# Fitting an antibody to a bacterial flagellar FlbD family protein

This site poses a mixed chemical problem: its helical surface carries greasy side chains between acidic and basic ones, so a binder must cover hydrocarbon without stranding charges.

Target: MIKVTRFNGEEFVINCDLIEHVEHTPDTVITLTNGHRFVVKESVDEVIGRVLLFKKSIYQFGSNE

Starting antibody Fv: VH: EVQLVQSGAEVKKPGESLKISCKGSGYTDDNYWIGWVRQMPGKGLEWMGDIHPYNSRTYYSEKFKVQVTISADKSISTAYLQWSSLKASDTAMYYCARLDAAHLLGLAYWGQGTLVTVSS VL: DIVMTQTPLSLSVTPGQPASISCRSSQSLKKLFGYTLLHWYLQKPGQSPQLLIYEVSKRFEGVPDRFSGSGSGTDFTLKISRVEAEDVGVYYCMQTQDLLLTFGQGTKVEIK

Computed backbone of the complex, before any changes:
């Protein structure tokens, strides 16, 4: 789970296991596997960095096997 | 602004215990890691290990995992590095640093360092 | 453990001339969502280390564009196009690709 921010300043939480795409167009757009899309304030790099920090905290960061 | 402020310099004798601290401010999220870095006099940087303060997940470098304990108190945004029995070879500068999402886990924020001197 | 090896360990540069520092990893670093989590730091005399370059080639805010990073797989390079007096210090590469982070040995850069 990662926290991200809408342009109106509202924070919300995404299940990062459901993320299919993260794109810069020129805004950051997160597309989930169910087709839902969100425009967020965070850069693509920051979204991915948040995913990596979270997965590190639950053993999914290079610790599989 | 993100800041990491470490506890002051320590002068100790071999066999004594020690706990040094790294207090963070200027951030409100809970998705970060605090790591500890040793620099022996005239030597390079060595990663000791890190902690996720909110869930207490901790990873140690193999070299350090039986020599120190890394802990945190998230209620005061503070990480700790602790020895149960210091050795003269523990004389070094110790830094804390924050793993940052915006910089893809690059260490953008560092404490000022804590000099630990252990002499018989 | 991923071992990071820097060459050279010491570098003496005439002001205004280029400098190049090599960093090699014992394993390929391109494994986390296509990102290569290799970073560069400068420790100026008497100071804490500071981030220069993250994710191979991205400059940290405020870092002059005379600093550039490149590389992939196991081989990475930091270049300074024109060395200035303020660039003196020890440069470290560091990987965050693995659960256990590791630094290179450092490269001391001096002005001659």
């Amino acid at each position: 789970m990662i926290k991200v921010t809408r342009f109106n300043g509202e924070e919300f939480v995404i299940n990062c296991d459901l993320i299919e795409h993260v794109e810069h167009t020129p805004d950051t757009v997160i597309t989930l596997t169910n087709g839902h899309r969100f425009v967020v304030k965070e850069s693509v790099d920051e979204v991915i960095g948040r995913v990596l920090l979270f997965k590190k905290s639950i053993y999914q960061f290079g610790s599989n096997e | 602004e993100v800041q990491l402020v470490q506890s002051g310099a320590e002068v100790k004798k071999p066999g004594e215990s020690l706990k040094i601290s790294c207090k963070g401010s200027g951030y409100t999220d809970d998705n970060y890691w605090i790591g500890w870095v040793r620099q022996m006099p005239g030597k390079g940087l060595e990663w000791m290990g890190d902690i996720h303060p909110y869930n207490s997940r901790t990873y140690y470098s193999e070299k350090f995992k039986v020599q120190v304990t890394i802990s945190a108190d998230k209620s005061i945004s503070t990480a700790y590095l602790q020895w149960s029995s210091l050795k003269a070879s523990d004389t070094a500068m110790y830094y804390c640093a924050r793993l940052d999402a915006a910089h893809l886990l690059g260490l953008a924020y560092w404490g000022q360092g804590t000099l630990v001197t252990v002499s018989s | 453990d991923i071992v990071m090896t820097q060459t050279p360990l010491s570098l003496s540069v005439t002001p205004g001339q280029p400098a190049s520092i090599s960093c090699r990893s014992s394993q390929s670093l391109k494994k986390l969502f296509g990102y290569t989590l290799l970073h560069w730091y400068l420790q100026k005399p008497g100071q804490s280390p500071q981030l220069l370059i993250y994710e191979v080639s991205k400059r940290f805010e405020g870092v002059p564009d005379r600093f550039s990073g490149s590389g992939s797989g196991t081989d990475f390079t930091l270049k300074i196009s024109r060395v200035e007096a303020e660039d003196v210090g020890v440069y470290y590469c560091m990987q965050t690709q693995d659960l256990l982070l590791t630094f290179g040995q450092g490269t001391k850069v001096e002005i001659k």

All structures and outcomes here were computed, not measured. HC and LC mark heavy- and light-chain residues, numbered sequentially along each chain; unmarked residues are the target's. Each candidate was compared with the parent sequence, the best so far, which changed only where stated.

## Arginine in place of HC Asn31, valine in place of LC Leu32

HC Asn31 hydrogen-bonded to the Arg50 and Phe54 backbones; LC Leu32 touched Leu52 and Phe61. The mutations were expected to leave binding about as it was. Arginine lost those bonds and approached positive Lys3, while valine kept only Leu52. The contacts did not explain this tolerance.

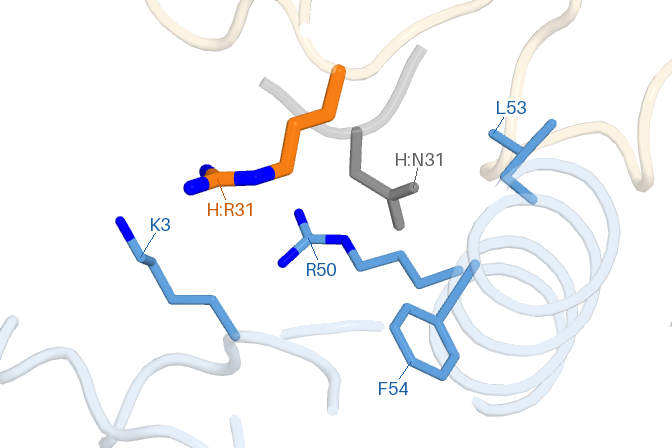
Arginine (orange) in place of HC Asn31 (gray), with target Lys3, Arg50 and Phe54 (blue). These views use one predicted model apiece and draw its polar contacts as dashes; the text counts only contacts that most of the models share.

## Tyrosines in place of HC Asp50 and HC Ala102

HC Asp50 formed a salt bridge with Lys56; HC Ala102 touched Glu46. The pair was expected to lower affinity sharply. No reliable binding arrangement emerged, perhaps because Lys56 lost its countercharge or the rings crowded the interface.

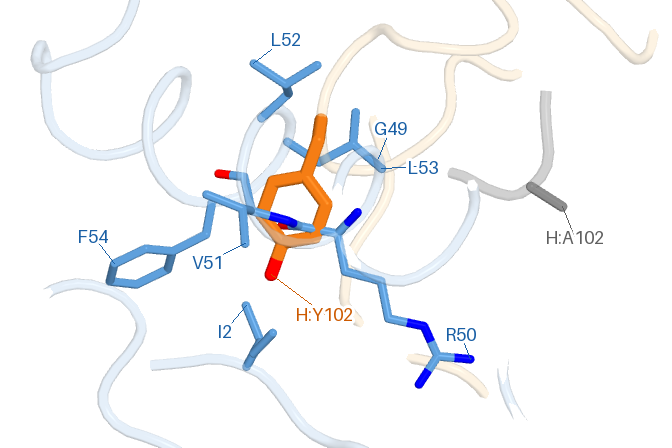
Tyrosine in place of HC Ala102, overlaid on the parent's pose near Gly49 and Arg50.

## Threonine in place of HC Arg57, valine in place of HC Ala101

HC Arg57 touched Ser57 and hydrogen-bonded to Tyr59; HC Ala101 lay against Gly49 and Arg50. Following these mutations, predicted binding was reduced. Valine added Glu46 and Leu53, but threonine's loss of Tyr59 may have mattered more.

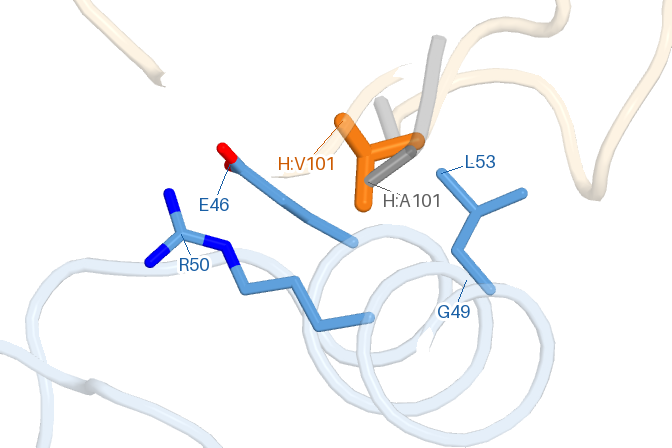
Valine in place of HC Ala101, with Glu46, Gly49 and Leu53.

## Aspartate in place of HC Asn31, serine in place of HC Ala102

The asparagine bonded to target backbone, and the alanine touched Glu46. This candidate was expected to leave binding roughly unchanged. Those contacts disappeared, suggesting that neither was essential.

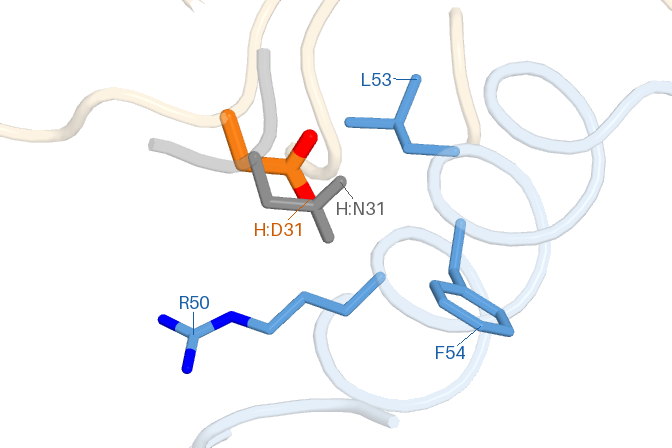
Aspartate in place of HC Asn31, with Arg50 and Leu53.

## Lysine, serine, valine and tyrosine in place of HC Ala102, HC Leu104, LC Leu37 and LC Leu99

In order, the originals touched Glu46; Asp45 and Ile48; Leu52 and Phe61; and Lys56 and Phe61. The mutations were expected to lower affinity. Serine and valine only grazed Leu52, so lost hydrophobic coverage was a plausible cause.

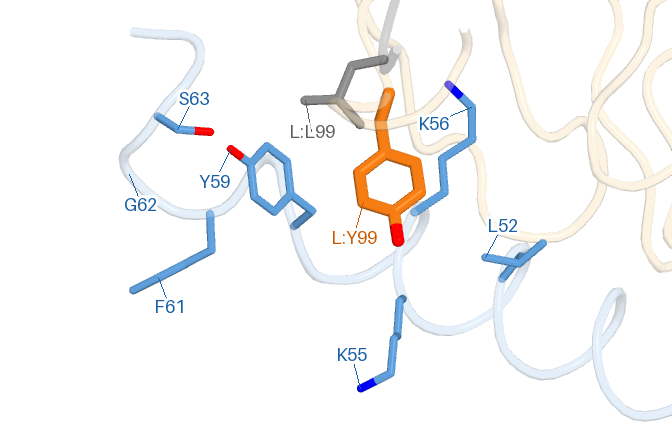
Tyrosine in place of LC Leu99, with Lys55, Lys56 and Tyr59.

## Tyrosines in place of HC Trp33 and HC Leu104, aspartate in place of HC Leu105, arginine in place of LC Lys58

The three HC residues lined the helix from Asp45 to Ser57, while LC Lys58 paired with Asp45. Afterward, predicted binding was greatly reduced. The complex could not be placed reliably; introducing a charge beside Leu52 and Leu53 was one possible cause.

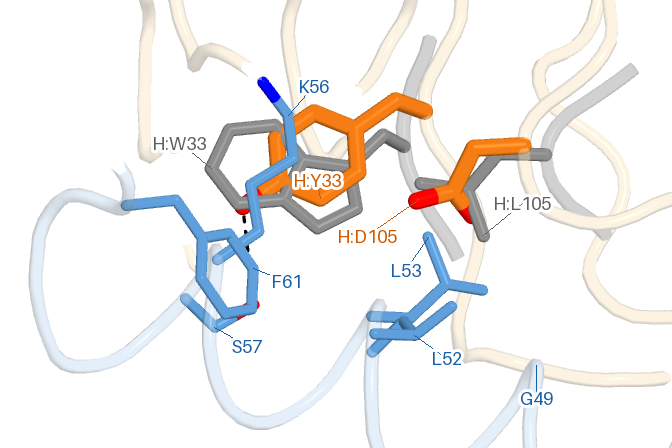
Tyrosine and aspartate in place of HC Trp33 and HC Leu105, with Leu52 and Leu53.

## Aspartate, tyrosine, asparagine and methionine in place of HC Trp33, HC Asp50, HC Ala101 and LC Thr96

The first two originals engaged Lys56, the alanine touched Gly49, and the threonine grazed Phe61. The set was expected to weaken binding severely. Its contacts were uncertain, though disrupting the surroundings of Lys56 probably contributed.

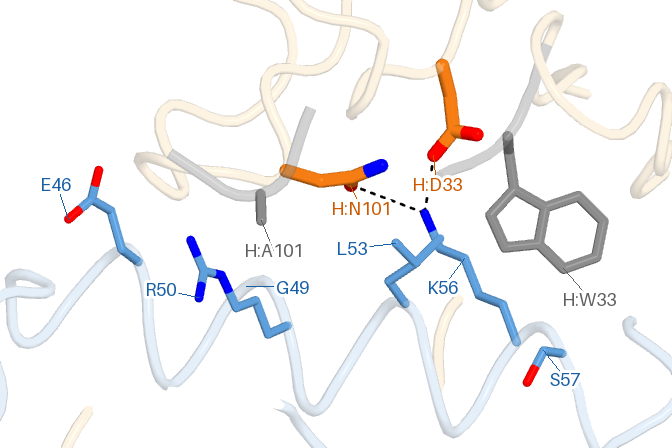
Asparagine and aspartate in place of HC Ala101 and HC Trp33, with Gly49 and Lys56.

## Tryptophan in place of HC Leu99, histidine in place of HC Ala102

HC Leu99 touched Leu53 and Lys56; HC Ala102 met Glu46. The pair was expected to lower affinity. Tryptophan kept only Leu53, which HC Trp33 lost, suggesting that the rings competed for space.

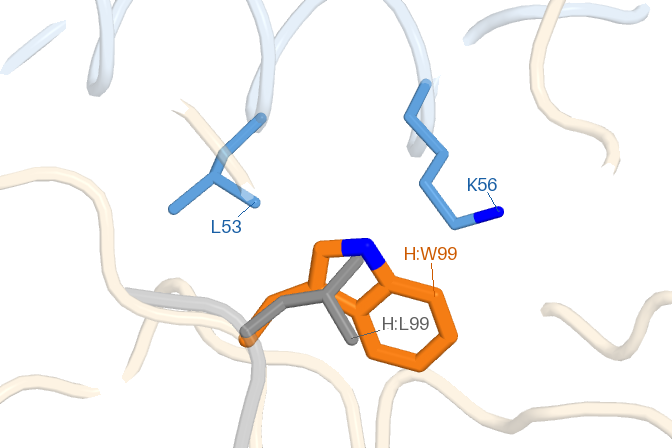
Tryptophan in place of HC Leu99, with Leu53 and Lys56.

## Phenylalanine in place of HC Tyr59, valine in place of LC Leu99

Both originals touched Lys56 and hydrogen-bonded to its backbone. Following the mutations, predicted binding was enhanced, and this became the parent sequence. Phenylalanine gave up its hydrogen bond, but both newcomers touched the target's Tyr59 and Phe61, perhaps making a better nonpolar fit.

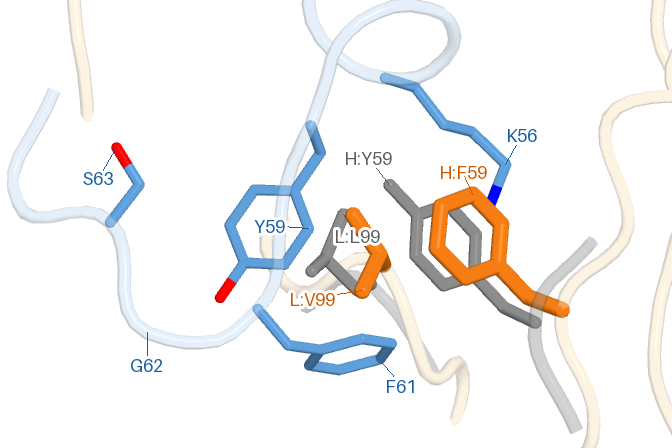
Valine and phenylalanine in place of LC Leu99 and HC Tyr59, with target Tyr59 and Phe61.

## Glutamate, leucine, valine and tryptophan in place of HC Asp50, HC Ala101, LC Tyr35 and LC Tyr54

The originals met Lys56, Gly49, Ile48 and, marginally, Asp45, respectively. The combination was expected to weaken binding greatly. No dependable structure resulted; longer side chains may have crowded Lys56 or Gly49.

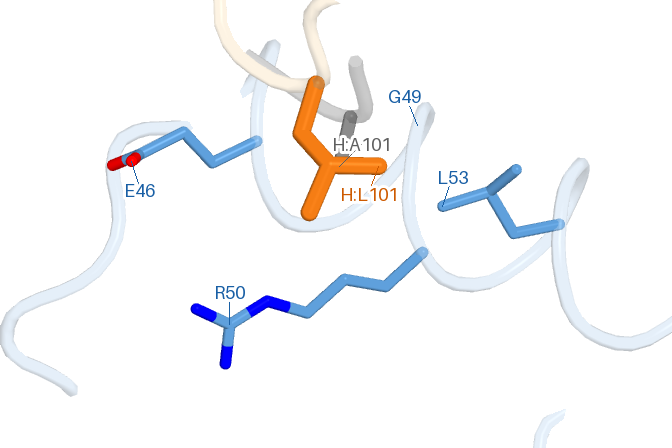
Leucine in place of HC Ala101, with Gly49 and Arg50.

## Phenylalanine in place of HC Trp33, glycine in place of HC Leu105

HC Trp33 touched Lys56 and Ser57; HC Leu105 covered Gly49, Leu52 and Leu53. The pair was expected to raise affinity and was carried forward. Phenylalanine added Leu53, which glycine scarcely reached. Less bulk may have let the helix settle better.

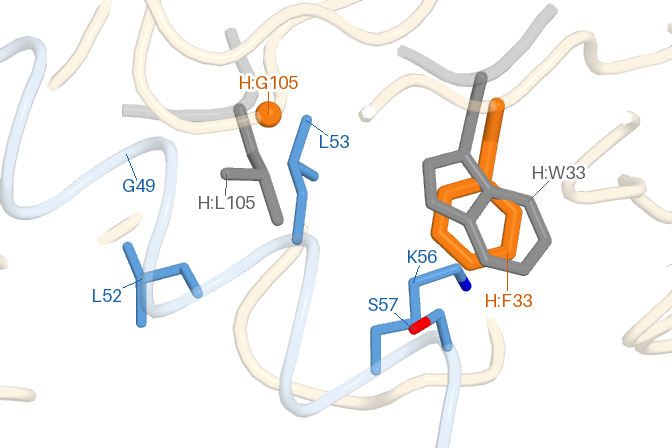
Phenylalanine and glycine in place of HC Trp33 and HC Leu105, with Leu53 and Lys56.

## Glutamine, glutamate, serine and aspartate in place of HC Asn31, HC Asp50, HC Arg57 and LC Leu37

The originals engaged Arg50, Lys56, Tyr59 and Leu52, respectively. Following these mutations, computed binding fell steeply. Glutamate preserved the salt bridge, so the lost Tyr59 backbone bond or the charge near Leu52 may have contributed.

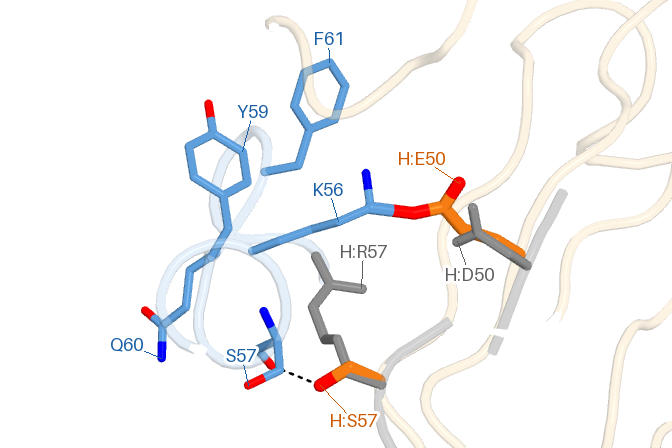
Serine and glutamate in place of HC Arg57 and HC Asp50, with Lys56 and Ser57.

## Glutamine in place of HC Phe33, phenylalanine in place of LC Leu32

HC Phe33 covered Leu53, Lys56 and Ser57; LC Leu32 touched Leu52. The pair was expected to weaken binding. Glutamine bonded to the Leu53 backbone but covered less, while the new ring apparently displaced LC Phe33 from Val51, Leu52 and Lys55.

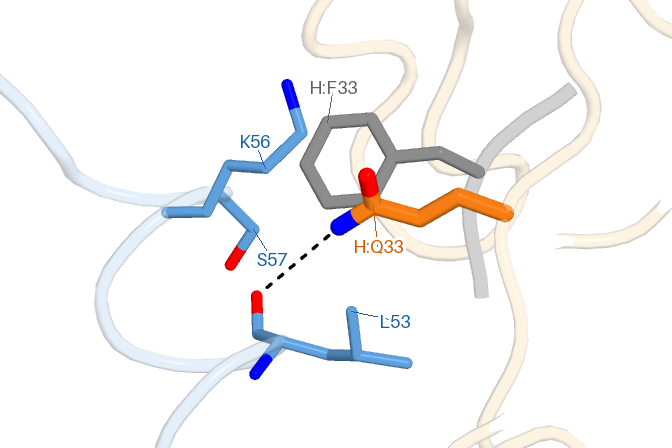
Glutamine in place of HC Phe33, with Leu53 and Lys56.

## Isoleucine, serine, leucine and phenylalanine in place of HC Phe59, HC Ala101, HC Ala102 and LC Leu37

HC Phe59 touched Lys56, Tyr59 and Phe61, the alanines lay near Gly49 and Glu46, and LC Leu37 met Leu52. The set was expected to lower affinity. Serine bonded to Glu46, but isoleucine lost Tyr59 and LC Phe33 shed helix contacts, possibly outweighing that gain.

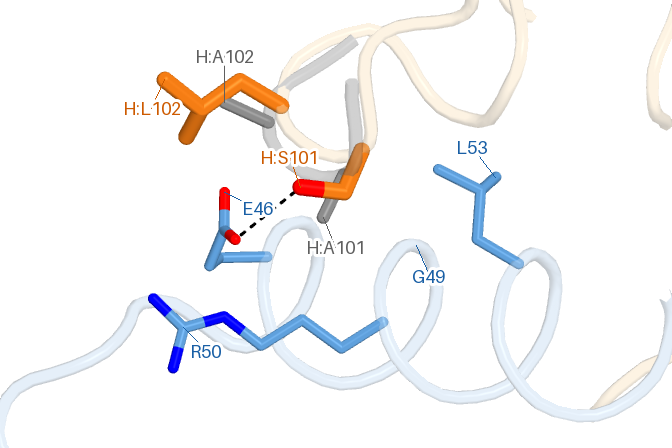
Serine and leucine in place of HC Ala101 and HC Ala102, with Glu46 and Gly49.

## Tyrosines in place of HC Asn31 and LC Lys31, valine in place of HC Leu104, phenylalanine in place of LC Leu37

The asparagine bonded to the Arg50 backbone, the lysine lacked a stable partner, and the leucines covered Asp45, Ile48 and Leu52. Following the mutations, predicted binding was enhanced, and all were kept. HC Tyr31 touched Ile2 and Arg50 and bonded to the Lys3 backbone, while both new LC rings met Leu52. Broader coverage probably helped, though no mutation was isolated.

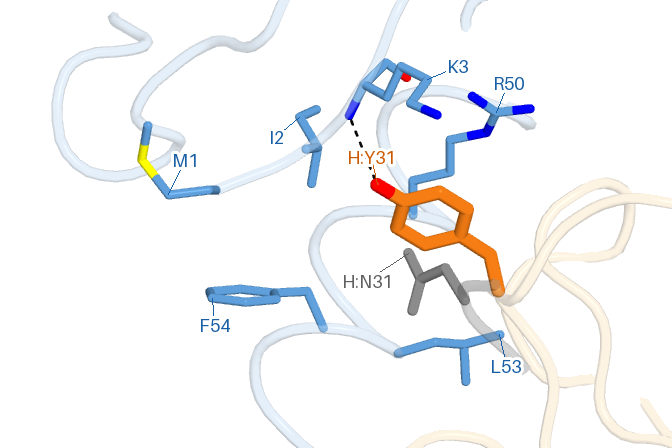
Tyrosine in place of HC Asn31, with Ile2, Lys3 and Arg50.

## Aspartate, tyrosine, serine and leucine in place of HC Tyr31, HC Phe59, HC Ala102 and LC Phe37

The originals engaged Ile2, Phe61, Glu46 and Leu52, respectively. This candidate was expected to weaken binding. Aspartate paired with Arg50 and tyrosine bonded to the Lys56 backbone, but these gains apparently could not replace packing against Ile2, Tyr59 and Phe61.

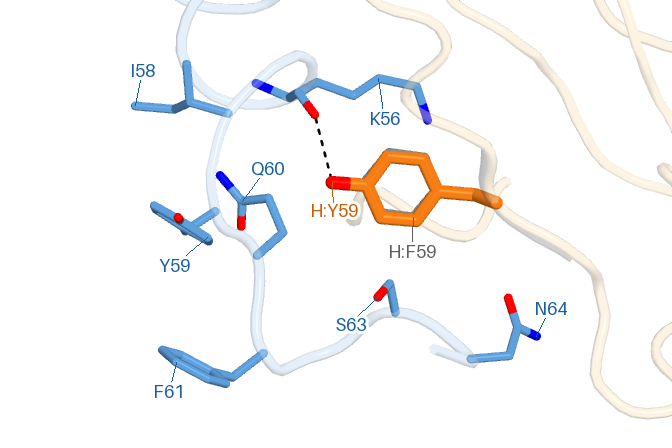
Tyrosine in place of HC Phe59, with target Lys56, Tyr59 and Phe61.

## Glutamine in place of HC Arg57, histidine in place of LC Phe33

HC Arg57 engaged Ser57 and the Tyr59 backbone; LC Phe33 covered Ile19, Ile48 and Val51. The pair was expected to lower affinity. Glutamine preserved its predecessor's contacts. Histidine bonded to the Glu20 backbone but lost Ile19 and Val51, suggesting that this patch preferred a nonpolar ring.

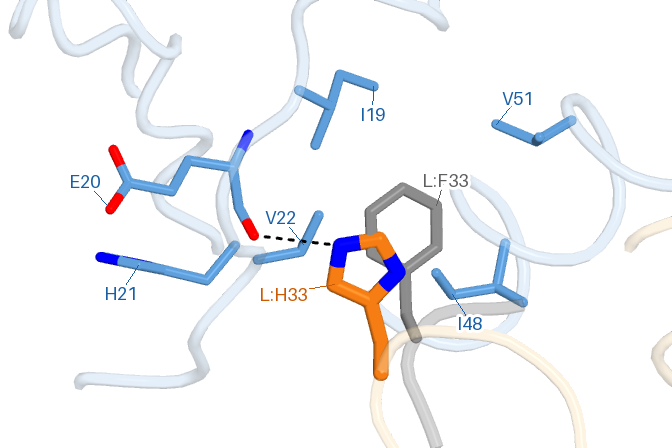
Histidine in place of LC Phe33, with Ile19, Glu20 and Ile48.

## Threonine in place of HC Tyr31, phenylalanine in place of LC Tyr35

These tyrosines hydrogen-bonded to the Lys3 backbone and Asp45, respectively. Following their replacement, predicted binding was reduced. Both bonds vanished, as did the one between LC Tyr54 and Asp45, and LC Glu55 approached that acid. Lost bonds and repulsion were plausible causes.

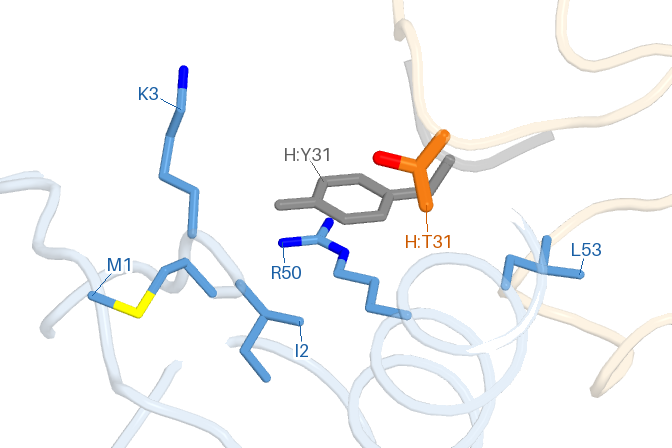
Threonine in place of HC Tyr31, with Ile2, Lys3 and Arg50.

## The resulting design

The overall best carried HC Tyr31, HC Phe33, HC Phe59, HC Val104, HC Gly105, LC Tyr31, LC Phe37 and LC Val99. Its interface was confidently modelled, with predicted binding far better than at the start.

Final sequence: VH: EVQLVQSGAEVKKPGESLKISCKGSGYTDDYYFIGWVRQMPGKGLEWMGDIHPYNSRTFYSEKFKVQVTISADKSISTAYLQWSSLKASDTAMYYCARLDAAHVGGLAYWGQGTLVTVSS VL: DIVMTQTPLSLSVTPGQPASISCRSSQSLKYLFGYTFLHWYLQKPGQSPQLLIYEVSKRFEGVPDRFSGSGSGTDFTLKISRVEAEDVGVYYCMQTQDVLLTFGQGTKVEIK

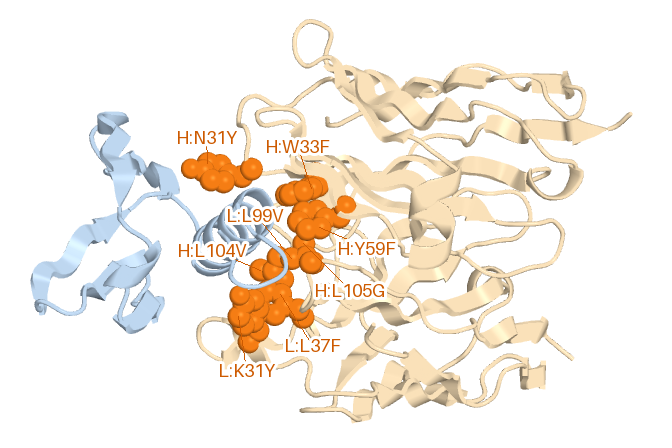
The final complex, with the target pale blue, the binder pale orange and changed side chains as orange spheres.

## What this target wanted

The predictions favored aromatic coverage: tyrosine at HC 31 for Ile2 and Lys3, phenylalanines at HC 33 and HC 59 around Lys56, and phenylalanine at LC 33 against Ile19, Ile48 and Val51. Leu52 suited hydrophobic neighbors at LC 31, LC 32 and LC 37. They also favored partnered charges, with HC Asp50 at Lys56, and LC Lys58, LC Tyr35 and LC Tyr54 around Asp45. Compact residues suited HC 101, HC 105 and LC 99.

Because mutations came in groups, the cautions remained inferences: avoid replacing HC Asp50, crowding HC 99 or HC 101, placing acids beside Leu52, or trading nonpolar coverage for an extra hydrogen bond.